# Changing a nanobody against a PTS system IIA component

The target was a Fru family PTS system IIA component from Bacillota, and the binder was a nanobody (VHH).

Target sequence: MEISNLINKNLINLEMNVDSREEAIKVLAEMMFNDGKLKSQDDYIVDVLEREKEGTTGFGMGFAIPHGKSDAVKETCFAAGRSAKGIEWNSLDGEPVNFVILIAVPKEEAGTTHLKILSQIASNLMEDDFRDNLLQAQLEEEVINILSREMEE

Starting nanobody sequence: QVQLVESGGGLVQAGDSLRLSCAASGLTFRLYILGWFRQAPGREREFVASINLFGKTEYGTDSVKGRFAISRDNAKNTMYLQMNSLKPEDTAVYYCAAVRFAFATDEYDYWGQGTQVTVSS

The site combined target helices and loops. In the nanobody's CDR1, R30 formed a salt bridge with target E127, and L31 touched target M126. In CDR2, N52, L53 and F54 met the target loops around F59 and L92. CDR3 set F101 against target F59, I65 and their neighbors, and also reached target E54, L115, L118 and S119.

All structures and outcomes here were predicted by computation, and none was measured. Residues are numbered sequentially along each chain, not by an antibody scheme. Each variant was made from, and compared with, the best design so far, called the baseline.

## 1. F103L

The CDR3 change F103L left predicted affinity about the same and was not kept. Phenylalanine had rested against target L115. Leucine touched target L118 instead, while binder A102 lost its contact there, suggesting an even trade of hydrophobic contacts.

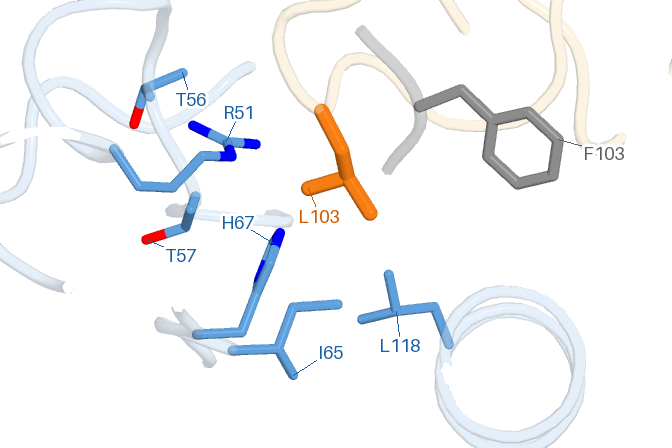
F103L near target R51, H67 and L118, with the old binder laid onto the new pose, the old side chain gray, the new one orange and target residues blue. These views use one predicted model apiece and draw its polar contacts as dashes; the text follows the consensus of the predictions, so the two can differ.

## 2. R100T

With R100T in CDR3, predicted binding was essentially unchanged, and the baseline stood. Arginine had hydrogen-bonded to target S119, whereas threonine found no lasting partner. That bond apparently contributed little in this design.

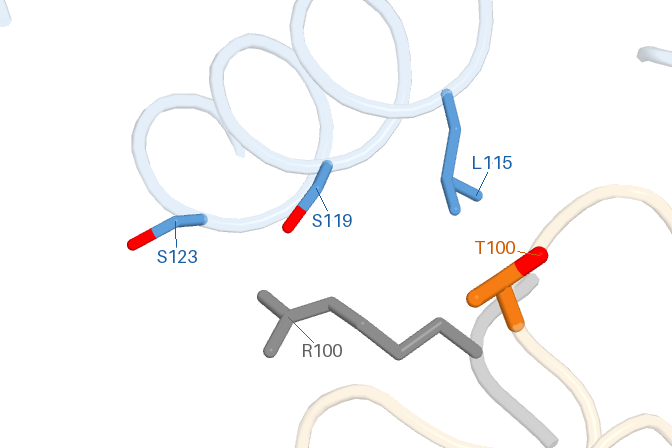
R100T beside target L115, S119 and S123.

## 3. R30K

The CDR1 variant R30K was level with the baseline by the score and was set aside. Lysine preserved the salt bridge to target E127 and added contact with target M126, while binder A102 lost target L118. Either positive side chain seemed adequate.

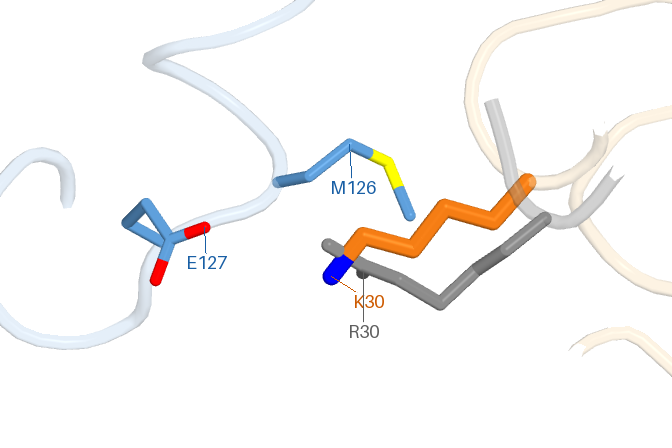
R30K with target M126 and E127.

## 4. T105V

Predicted affinity increased with T105V in CDR3, and this variant became the baseline. Threonine had lain against target E54; valine, with a methyl in place of the hydroxyl, only grazed target E54 and G55. Binder F103, however, gained a backbone hydrogen bond to target R51, so the benefit may have come from how the loop settled.

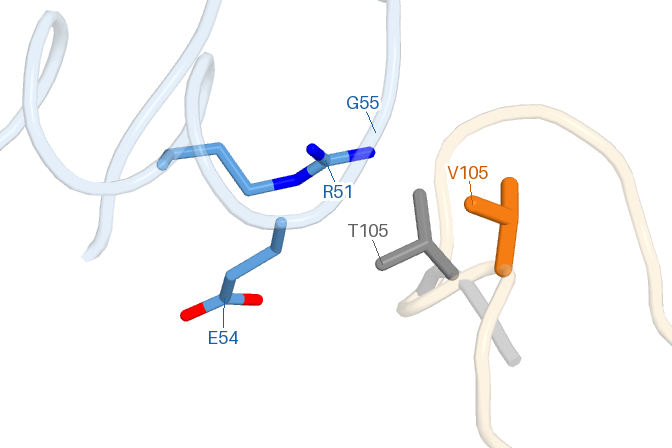
T105V near target R51, E54 and G55.

## 5. A102R

The CDR3 change A102R weakened predicted binding and was discarded. In the baseline, alanine made backbone hydrogen bonds to target R51 and H67 and touched target L118. The variant could not be placed reliably, so its contacts were unknown. A long, positive side chain may have fitted poorly so close to target R51.

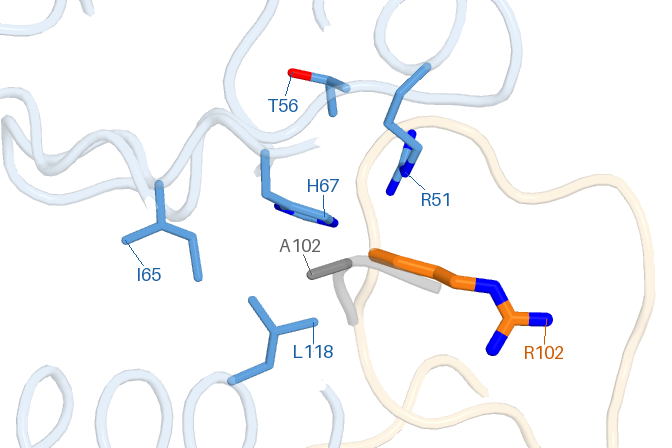
A102R laid onto the earlier design's pose, among target R51, I65, H67 and L118.

## 6. A102P

A102P was superior by the score and was carried forward. Proline kept the backbone hydrogen bond to target R51 and the contact with target L118, exchanged the bond to target H67 for packing, and reached target I65. Binder R100 gained a hydrogen bond to target S123, while binder F103 lost its bond to target R51. The compact ring plausibly filled space and stiffened the loop.

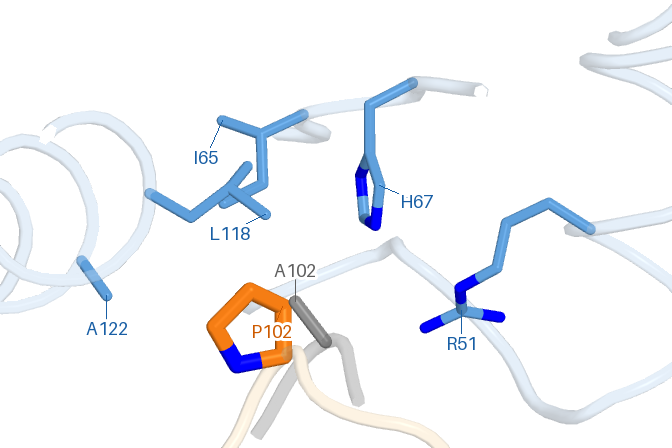
A102P among target R51, I65, H67 and L118.

## 7. L31V

Predicted affinity held steady with L31V in CDR1, so leucine stayed. It had touched target A122, S123 and M126, of which the shorter valine reached only M126. Binder N52, P102 and F103 also lost contacts with target L92, R51 and L115, respectively. The contacts did not explain why these losses were tolerated.

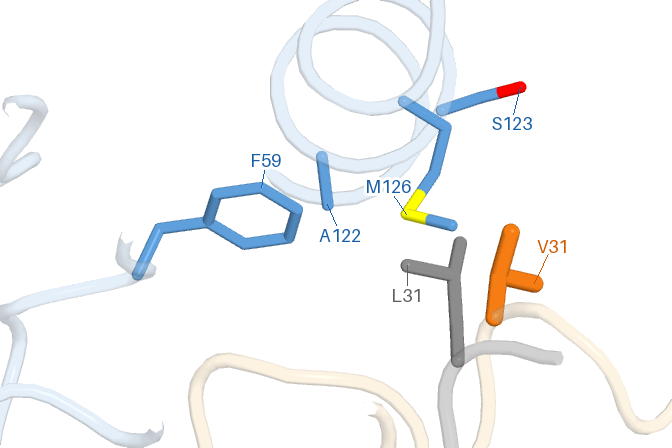
L31V near target F59, A122, S123 and M126.

## 8. F54Y

Predicted binding was stronger with F54Y in CDR2, which entered the baseline. The ring still lay against target G60, M61, L92 and D93, but packing against target F59 gave way to a hydrogen bond with its backbone. Tyrosine's hydroxyl probably supplied a polar anchor while preserving the aromatic fit.

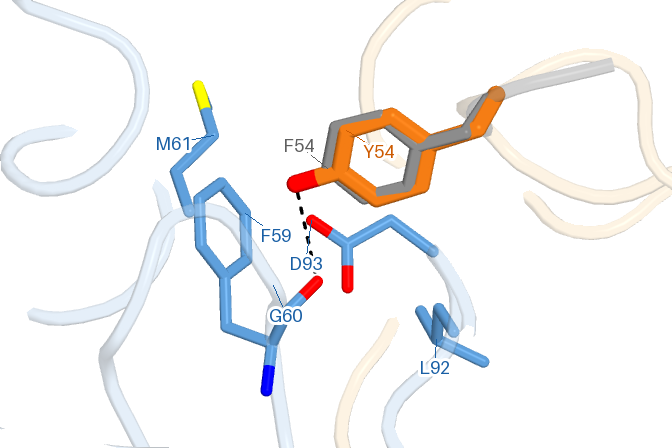
F54Y against target F59, G60, M61, L92 and D93.

## 9. F103A

F103A made no appreciable difference to predicted affinity and was not adopted. Phenylalanine had contacted target L115 and L118, whereas alanine merely brushed target R51, E54 and G55. Binder P102 also lost its backbone bond to target R51. As with F103L, the aromatic ring appeared dispensable.

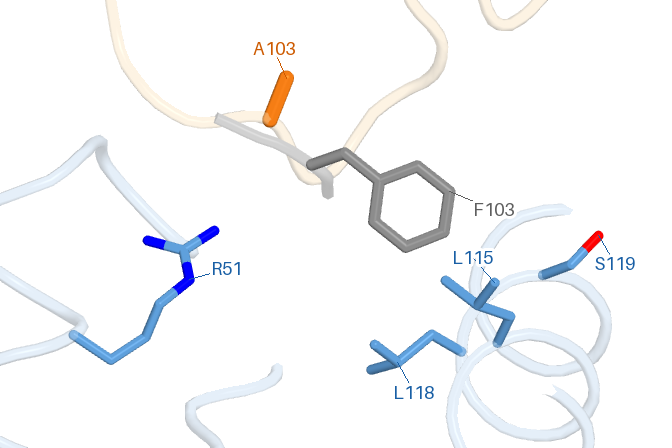
F103A with target R51, L115, L118 and S119.

## 10. R100L

Predicted affinity decreased with R100L, and the baseline was retained. Arginine by now hydrogen-bonded to target S123 and to both the side chain and backbone of target S119; leucine only leaned against S119. Losing this network, more extensive than when R100T was tolerated, may explain the cost.

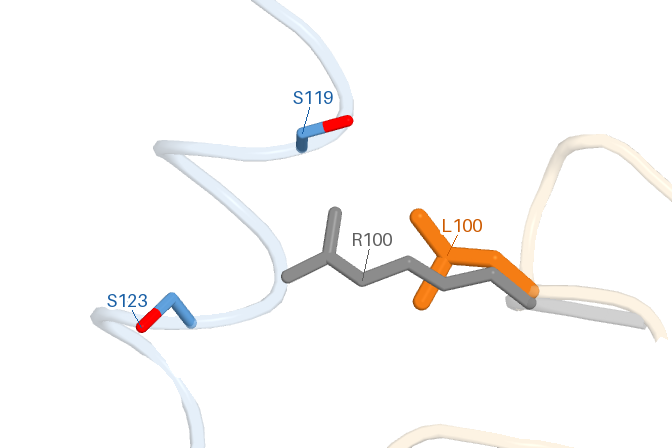
R100L beside target S119 and S123.

## 11. T28D

The CDR1 variant T28D was comparable by the score and went no further. Neither threonine nor aspartate made a consistent target contact. Binder R30 lost its salt bridge to target E127, suggesting that this pairing was not essential.

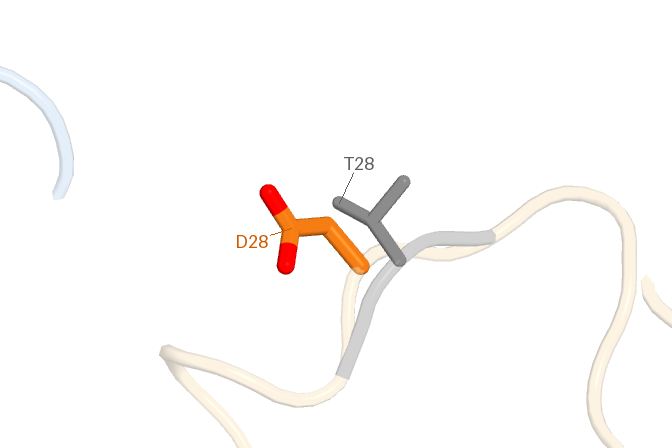
T28D, with no target residue close enough to be drawn.

## 12. R100L and F103R

Together, R100L and F103R strengthened predicted binding, and both were kept. Binder L100 traded arginine's hydrogen bonds for packing against target L118 and S119. Binder position 103 left target L115 and L118 to form a salt bridge with target E54, lying against target R51 despite their like charges.

Elsewhere, binder I33 gained target L92, binder F101 exchanged target G58 and L92 for H67, and binder P102 exchanged target I65 for G55. Because R100L alone had been inferior against the same baseline, F103R evidently helped when leucine was present, perhaps through the salt bridge. It was not tested alone.

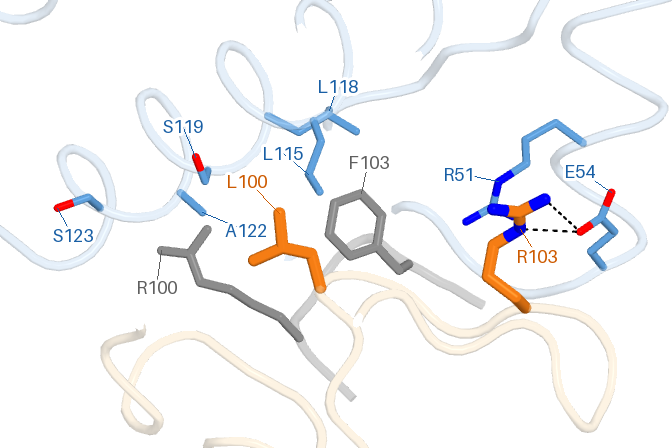
R100L and F103R near target R51, E54, L115, L118 and S119.

## 13. N52D

Predicted affinity decreased sharply with N52D in CDR2, and the change was dropped. Asparagine had hydrogen-bonded to the backbone of target L92, but the variant gave no dependable binding geometry. Aspartate lacks the amide's hydrogen-bond donor and adds a negative charge, either of which could have been responsible.

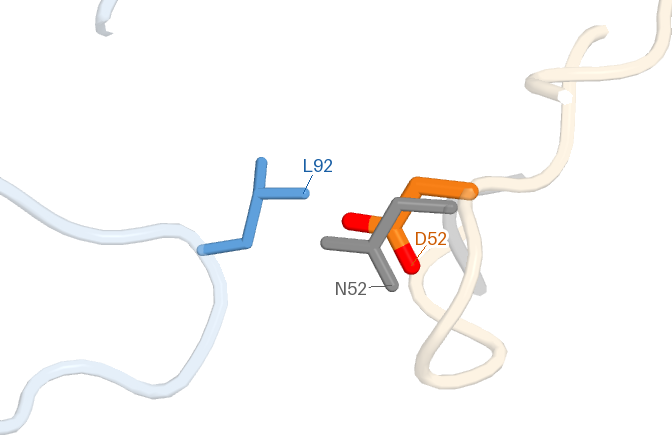
N52D beside target L92.

## 14. A104Y

The CDR3 variant A104Y was far inferior by the score and was rejected. Alanine had scarcely reached target E54, while tyrosine pressed against target R51 and E54. Binder P102 lost its backbone bond to target R51, and binder D109 lost contact with target L115. The bulky ring may have displaced the loop.

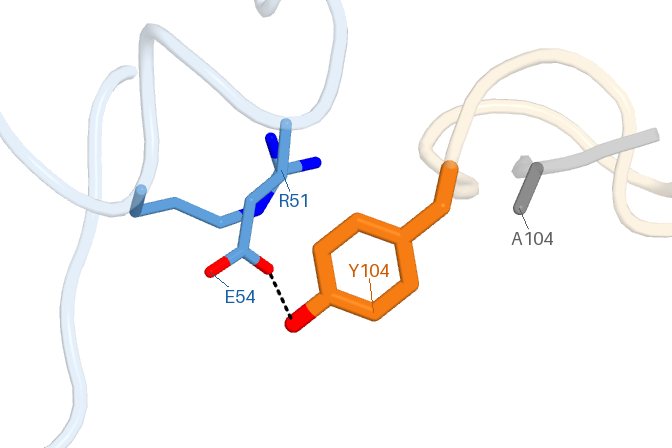
A104Y near target R51 and E54, with the old binder laid onto the new pose.

## 15. N52Y and P102T

Combining N52Y with P102T made predicted binding much weaker, and neither was kept. Binder Y52 lost the hydrogen bond to the target L92 backbone and only skimmed that residue. Binder T102 retained the backbone bond to target R51, but its packing moved from target G55, T56 and L92 to I65, H67 and L118.

Binder F101 regained target L92, while binder I33, L53 and Y54 lost target L92, F59 and G60, respectively. A disturbed CDR2 would agree with the N52D result, but the effects of the two changes could not be separated.

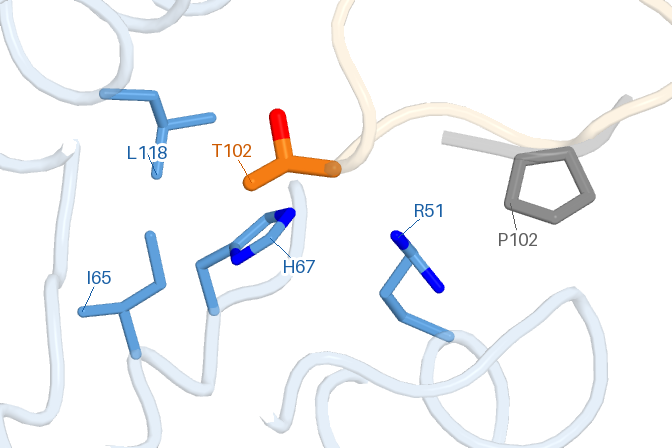
P102T among target R51, I65, H67 and L118, with the old binder laid onto the new pose.

## 16. L31I and A104G

Predicted affinity increased with L31I and A104G, and the pair joined the baseline. Isoleucine kept target A122 and M126 and touched target S119 in place of S123, while binder L53 gained target M126. Glycine, like alanine, only grazed target E54. Better helix packing, a more flexible CDR3 or both may have helped; neither change was tested alone.

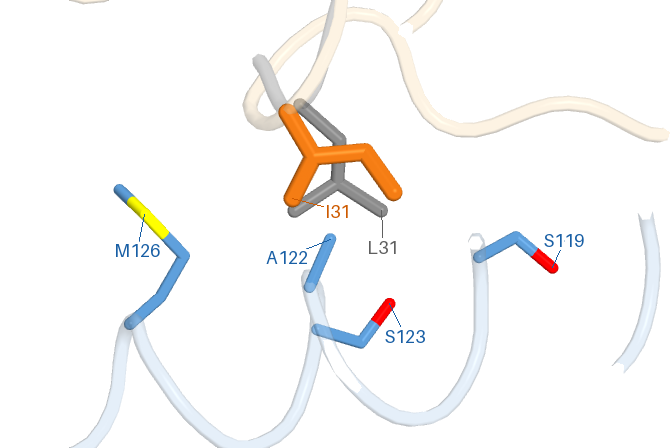
L31I against target S119, A122, S123 and M126.

## 17. V105T

The reversion V105T left predicted binding much as it was, and valine remained. Neither residue maintained contact with the target. The earlier advantage of valine therefore seemed to depend on the surrounding loop, which had since changed.

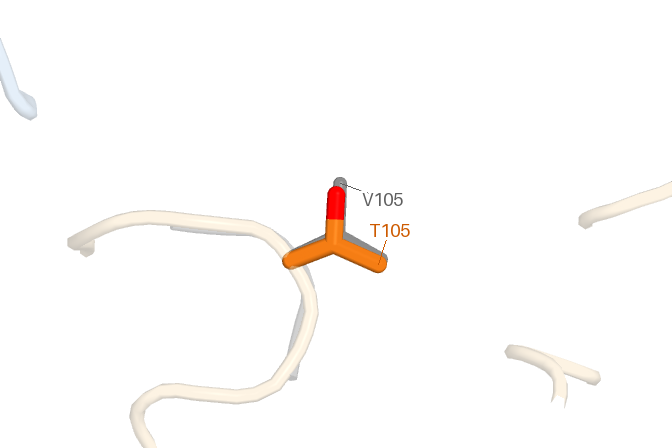
V105T, with no target residue near enough to be shown.

## 18. Y54D

Predicted binding was far weaker with Y54D, so tyrosine was retained. It had hydrogen-bonded to the target F59 backbone and covered target G60, M61, L92 and D93. No trustworthy placement emerged for the variant. Aspartate probably sacrificed the ring's packing and may also have been repelled by target D93.

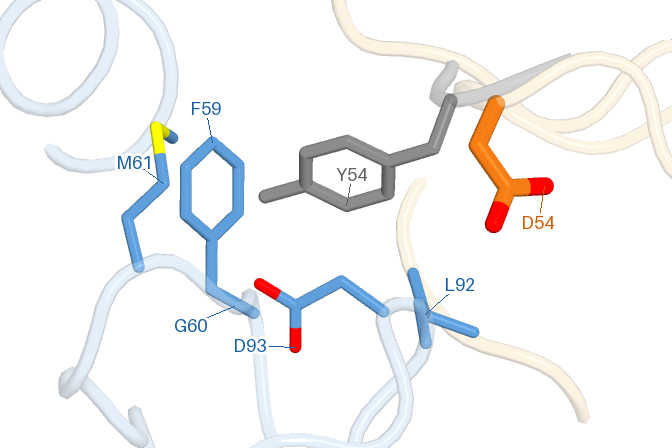
Y54D with target F59, G60, M61, L92 and D93.

## The final design and what the target favored

The best design was variant 16, which carried L31I, F54Y, R100L, A102P, F103R, A104G and T105V. Its predicted binding was far stronger than that of the starting nanobody, and its interface was modelled with confidence.

Final nanobody sequence: QVQLVESGGGLVQAGDSLRLSCAASGLTFRIYILGWFRQAPGREREFVASINLYGKTEYGTDSVKGRFAISRDNAKNTMYLQMNSLKPEDTAVYYCAAVLFPRGVDEYDYWGQGTQVTVSS

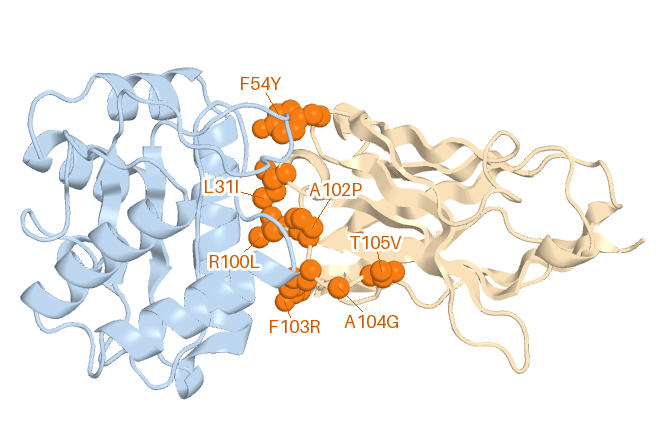
The final complex, with the target pale blue, the binder pale orange and side chains that differ from the start as orange spheres.

In CDR2, the predictions favored side chains that hydrogen-bonded to the target backbone: asparagine at binder position 52 for target L92, and tyrosine at 54 for target F59, with its ring covering the adjacent loops. Hydrophobic binder residues I31 and L53 met target M126, while binder F101 lay against target T57, F59, I65 and H67. Binder L53 and F101 were never varied, so their importance was inferred from contacts alone.

In CDR3, the predictions favored a compact proline at 102, with a backbone bond to target R51, and a small residue at 104. Leucine at 100 was favored only alongside arginine at 103. That arginine still touched target R51 in the final model, although its salt bridge to target E54 was no longer evident.

Binder positions 28, 30 and, in the final loop, 105 tolerated the alternatives tried. The predictions argued against aspartate at 52 or 54, arginine at 102, tyrosine at 104, and the combination of N52Y with P102T.